Side-chain swaps in a minibinder against a Spo0A homolog

The starting design was a helical minibinder of 93 residues that set its first and fourth helices against the Stage 0 sporulation protein A (Spo0A) homolog from Carboxydocella.

Target sequence: MAEKKILIVDDQVGIRMLMREALKDLTSQLEMAASGQEAIEKFLSFQPDIMLIDLKMPGMNGLEVLEALQDKREKCRIILMTAYGELDVMSQVPKIGIDEYLTKPFDINELRQIITRYL

Starting binder sequence: QEKKEFIKNELFNFLQQLFYMLGVEVSEEFIQTIKEEVDEFFEKVMKTDDPEEQMELFMNMIEKLFKKAGAPLNKELSKVLERIFEEFLEELQ

Folding the sequences together gives this model.
Amino acid sequence: MAEKKILIVDDQVGIRMLMREALKDLTSQLEMAASGQEAIEKFLSFQPDIMLIDLKMPGMNGLEVLEALQDKREKCRIILMTAYGELDVMSQVPKIGIDEYLTKPFDINELRQIITRYL
Amino acid sequence: QEKKEFIKNELFNFLQQLFYMLGVEVSEEFIQTIKEEVDEFFEKVMKTDDPEEQMELFMNMIEKLFKKAGAPLNKELSKVLERIFEEFLEELQ
């Protein structure tokens, strides 16, 4: 079976790099995006199996990215990173198709356990 | 400027997430400590153009925070933090 591809989307450079370091031993197929627009471009070129995407980003936010990719992301598992309280609002958007929610702040075990479910 | 405040806030958010990911119990008091250390760091780092001095200031702040958290700072994590700070330096100019 081919190694799973993971795309990490977060506009904060430190957070993005920490997540890469936390996941790099699970796959060699790991890419990052710093914006919603870059996420769309990388999704189309990299074709990830798992996308870990932050909800709150300046410009194009995570929800907008997911809506823009809806037809093209059928096989991709979506893990949405949210801040406290944001998750309740997201439960009212049934068309999004999100597989997992990860509430910030989170520890490395939470992150790795969620990702491992879809490897 | 507003760019500097944005980058300072990014560093603050990064440090909060870092300690949460390490499994440290991040109390309200520790969060305030992070804020104070970041503020102090930015006052010092903006007064020098020497990248080596800037890195030294960053790692001194990191070591202080890890000591206060009661968490170990190993060599591998130190290297990751140095690379992350290099990215923050590029944003500062």

All structures and effects on binding were computed rather than measured.

On binder helix 1, Phe14, Leu18 and Met21 gathered around the target's Leu18, while Gln17 and Tyr20 met the target loop carrying Pro105 and Phe106. Helix 4 ran along target Val13, Met17 and Glu21. Each mutant was compared with the baseline, the best design up to that point, and swaps were carried forward only where stated.

1. Binder Phe88, which rested on target Val13, was swapped to His. The modelled interface deteriorated, and the mutant could not be placed reliably. A polar ring was probably a poorer partner for the valine's methyl groups.

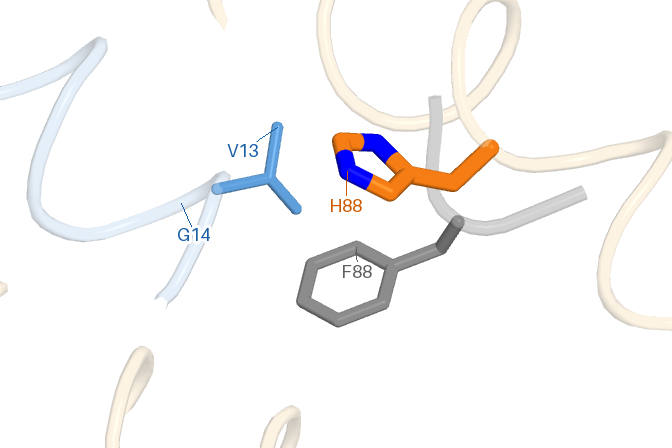
Phe88 to His, overlaid on the earlier pose, with the old side chain gray, the new one orange and target Val13 and Gly14 blue. Each close-up shows one of several predicted models, with close polar atoms joined by dashes; the description keeps to bonds found in a majority of the models.

2. Binder Tyr20, lying against target Pro105, became Glu. Predicted affinity was lower. Glu20 found no lasting partner, the binder shifted, and its Gln17 lost a hydrogen bond to the backbone of target Phe106. Repulsion from nearby target Asp107 may have been responsible.

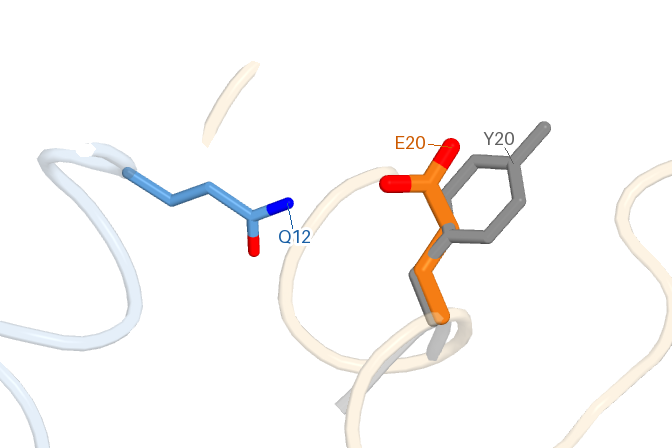
Tyr20 to Glu, with the old binder overlaid on the new pose and target Gln12 shown.

3. The same Tyr20 on target Pro105 was swapped to Lys. This mutant was predicted to bind more tightly and became the baseline. Lys20 reached along target Pro105, Phe106 and Asp107. Its flexible chain and positive tip plausibly suited this acidic end of the loop, although no salt bridge was seen.

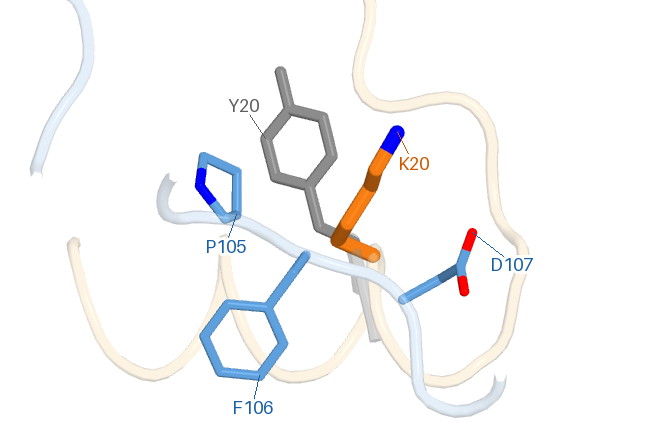
Tyr20 to Lys beside target Pro105, Phe106 and Asp107.

4. On helix 4, Glu87, by then touching target Val13 and Met17, became Lys. The swap was predicted to be severely damaging and left no dependable binding pose. One possible cause was repulsion from Arg16 on the same target helix.

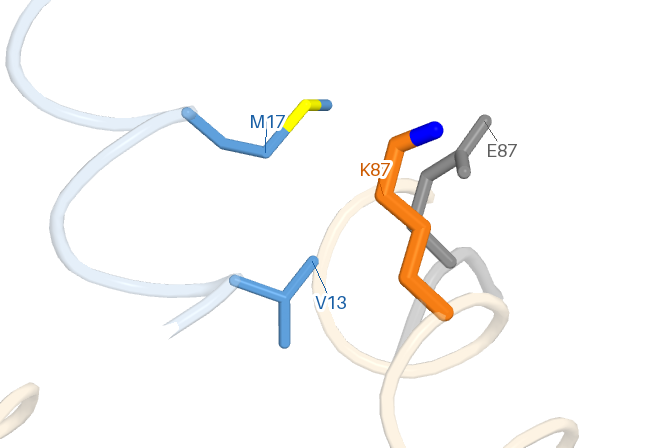
Glu87 to Lys, overlaid on the earlier pose, near target Val13 and Met17.

5. Glu87 to Ala shortened that same side chain over target Val13 and Met17. Predicted affinity hardly moved. Ala87 kept only the Met17 contact. The acid thus seemed dispensable, suggesting that the trouble with lysine lay in its positive charge or length.

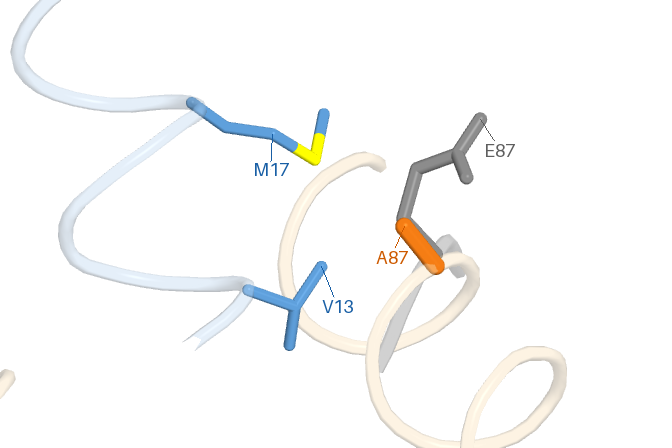
Glu87 to Ala next to target Val13 and Met17.

6. Binder Gln17, which touched target Ile15, Leu18, Pro105 and Phe106 and hydrogen-bonded to the Phe106 backbone, became Asn. The modelled interface deteriorated sharply, with no trustworthy placement of the binder. One methylene shorter, the side chain probably could not deliver its amide to that backbone.

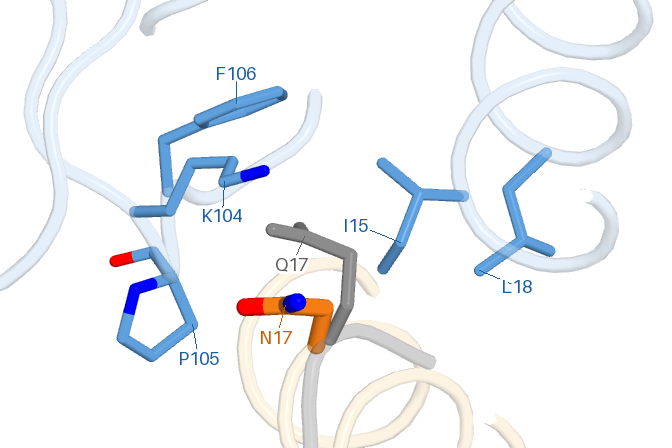
Gln17 to Asn, overlaid on the earlier pose, among target Ile15, Leu18, Lys104, Pro105 and Phe106.

7. Glu56, on binder helix 3 and without a consistent target partner, was swapped to Lys. The change was predicted to be tolerated, with no real gain. Lys56 also stayed out of the interface, which likely explains why its charge mattered little, although binder Phe88 picked up a contact with target Gly14.

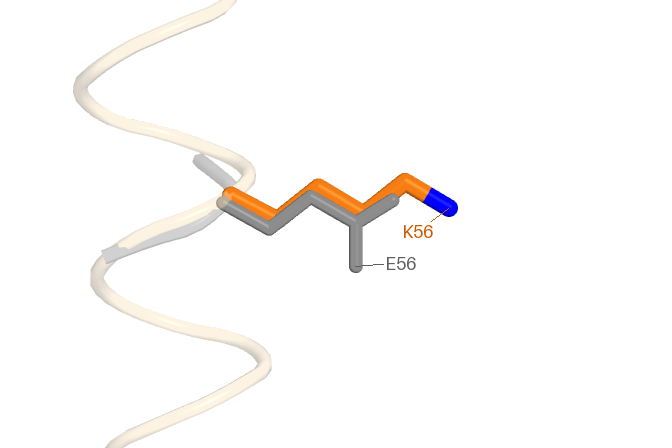
Glu56 to Lys, with no target residue near enough to show.

8. Lys20 to Leu replaced the binder side chain spanning target Pro105, Phe106 and Asp107. Predicted affinity was far lower, and the pose became uncertain. Short, branched and uncharged, leucine presumably offered neither lysine's reach and charge nor tyrosine's flat face for the proline.

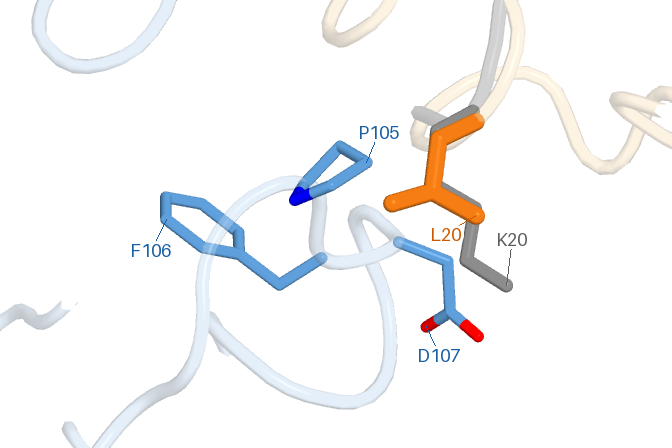
Lys20 to Leu, overlaid on the earlier pose, by target Pro105, Phe106 and Asp107.

9. Two binder swaps came together: Phe14 to Trp, at the contact with target Gly14 and Leu18, and Lys20 to Phe, at the loop from Pro105 to Asp107. The pair was predicted to destabilize the complex greatly, and no reliable arrangement emerged. Crowding by the indole or loss of the lysine could have contributed, but neither swap was tested alone.

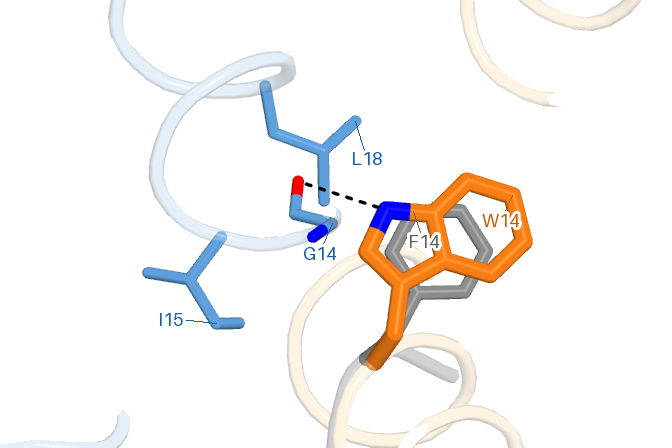
Phe14 to Trp, one of the paired swaps, with target Gly14, Ile15 and Leu18.

10. Binder Glu10, close to the like charge of target Asp11, became Phe. The mutant was predicted to bind more weakly. Phe10 settled on target Val13 and Met17, but the binder moved: its Phe14 left target Leu18, and its Gln17 traded the Phe106 backbone hydrogen bond for one to Gly14. The new packing apparently came at the cost of better contacts.

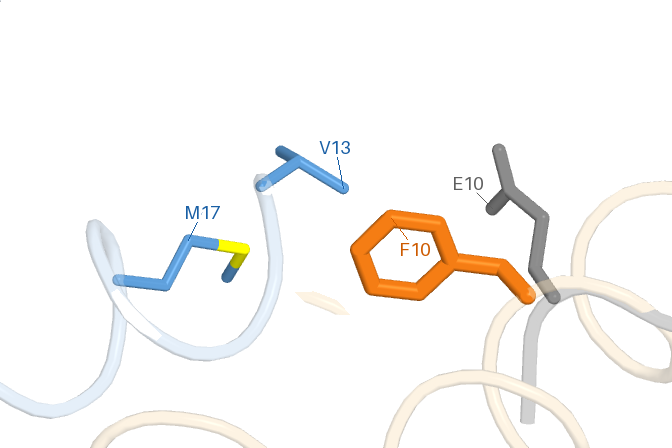
Glu10 to Phe, with the old binder overlaid on the new pose, near target Val13 and Met17.

11. Val80 on helix 4, which touched only Glu21 of the target, was swapped to Phe. The modelled interface improved, and Phe80 joined the baseline. The ring covered target Met17 and Leu18 as well as Glu21, while binder Ile84 gained target Gly14. It probably filled hydrophobic space that valine could not reach.

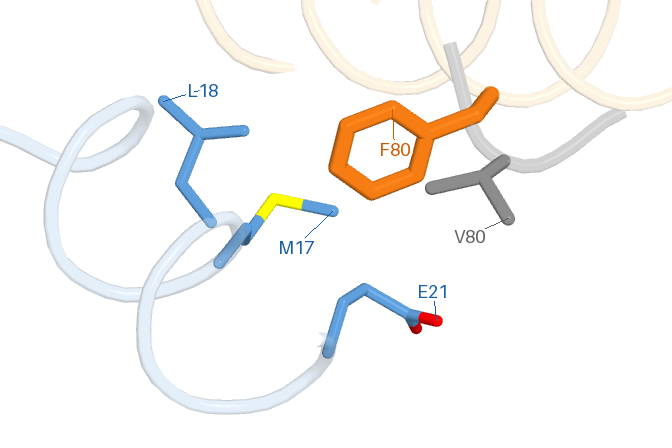
Val80 to Phe against target Met17, Leu18 and Glu21.

12. Binder Gln16, which just grazed target Pro105, became Phe. Predicted affinity fell. The ring did lie on Pro105, but binder Asn13 lost a hydrogen bond to target Gln12, and binder Ile84 parted from Gly14. Those losses may have outweighed the added contact.

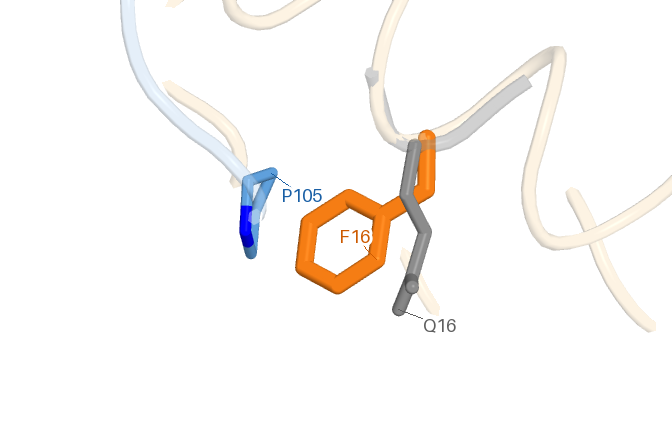
Gln16 to Phe beside target Pro105.

13. The binder's Leu18, nestled against the target's own Leu18, was swapped to Gln. This was predicted to be highly damaging. Gln18 still touched the same residue, so contacts alone did not explain it. Burying a polar amide in a hydrophobic cluster was the likely cost.

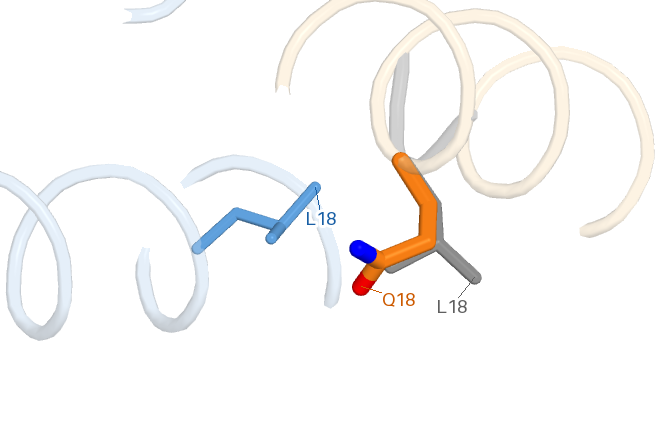
Binder Leu18 to Gln opposite target Leu18.

14. Binder Phe88, still on target Val13, became Met. The swap was predicted to stabilize the complex and was kept. Met88 held Val13, and binder Glu91 now touched that valine and formed a salt bridge with target Arg16, though binder Ile84 lost Gly14. Flexible and, unlike histidine, nonpolar, methionine may have let the end of helix 4 settle closer.

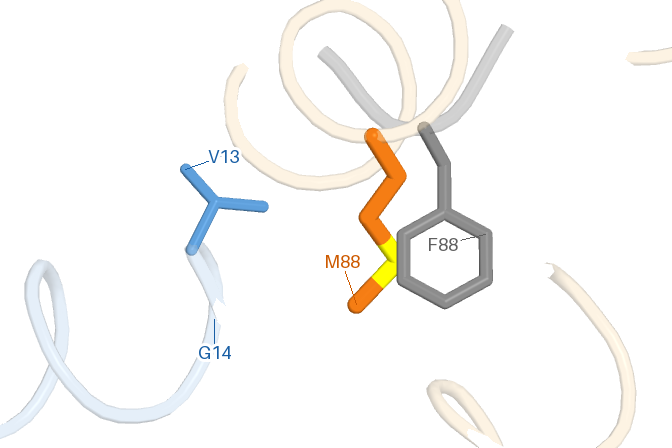
Phe88 to Met near target Val13 and Gly14.

15. Binder Glu10, which at this stage leaned on target Gln12, was swapped to His. Predicted affinity was essentially unchanged, and the baseline retained Glu10. His10 made the same contact, suggesting that either polar residue could serve at this edge.

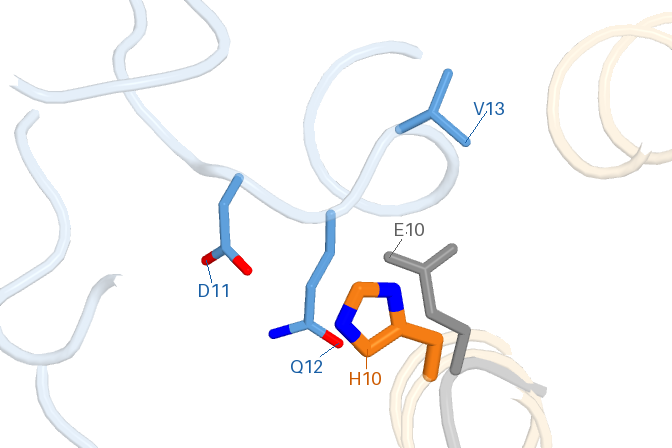
Glu10 to His alongside target Asp11, Gln12 and Val13.

16. Gln17 to Tyr altered the binder residue set among target Ile15, Leu18, Pro105 and Phe106. The mutant was predicted to bind far more weakly. Tyr17 reached target Lys104 but gave up Leu18 and the Phe106 backbone hydrogen bond, and binder Met88 came off Val13. Taken with the Asn result, this pointed to a site that needs an amide at glutamine's length.

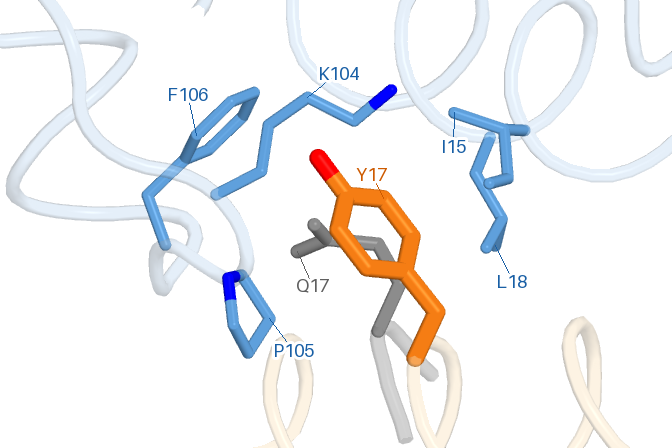
Gln17 to Tyr among target Ile15, Leu18, Lys104, Pro105 and Phe106.

17. Binder Glu10 to His, at target Gln12, was combined with Ile84 to Val, at target Met17. Together the swaps were predicted to be advantageous, and both were kept. Each residue retained its partner, and binder Glu87 lost target Val13, so the contacts offered no clear explanation. Since His10 alone had been neutral, the gain presumably came from Val84 or from the pairing.

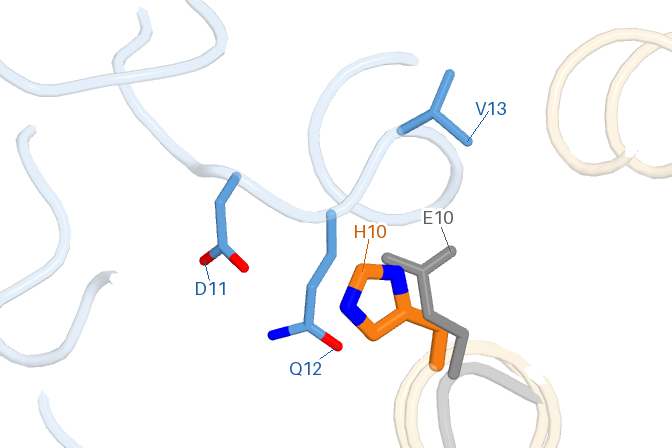
Glu10 to His in the double mutant, with target Asp11, Gln12 and Val13.

Mutant 17 was the best design overall, carrying His10, Lys20, Phe80, Val84 and Met88. Its interface was modelled with confidence, and its predicted affinity was far higher than that of the starting design.

Final binder sequence: QEKKEFIKNHLFNFLQQLFKMLGVEVSEEFIQTIKEEVDEFFEKVMKTDDPEEQMELFMNMIEKLFKKAGAPLNKELSKFLERVFEEMLEELQ

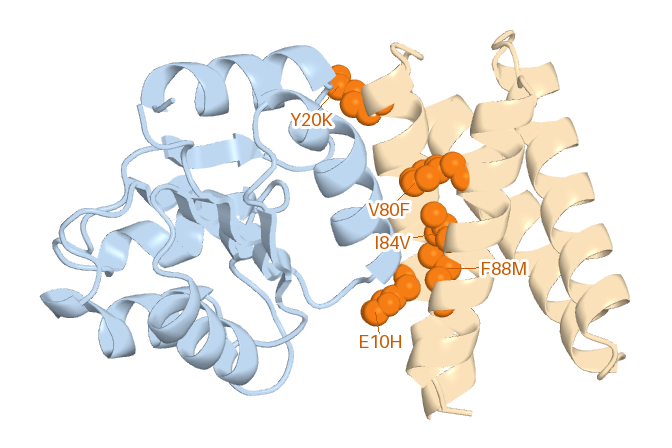
The final complex, with the target pale blue, the binder pale orange and the side chains that differ from the start as orange spheres.

The predictions favored a binder that covered the target's hydrophobic helix face while holding the neighboring loop with polar side chains. At the loop, that meant Gln17 hydrogen-bonded to the backbone of target Phe106, and a long, positive Lys20 extending toward Asp107. Around target Leu18, it meant nonpolar packing from binder Phe14, Leu18 and Met21, with an aromatic ring at position 80 also covering target Met17. Further along helix 4, a small hydrophobic Val84 sufficed alongside His10, and flexible Met88 suited target Val13, with binder Glu91 pairing with Arg16.

The predictions argued against shortening or enlarging binder Gln17, putting polar residues at 18 or 88, placing Glu or Leu at 20, and introducing Lys at 87. They also disfavored Phe at edge positions 10 and 16, where new packing came with the loss of an existing hydrogen bond.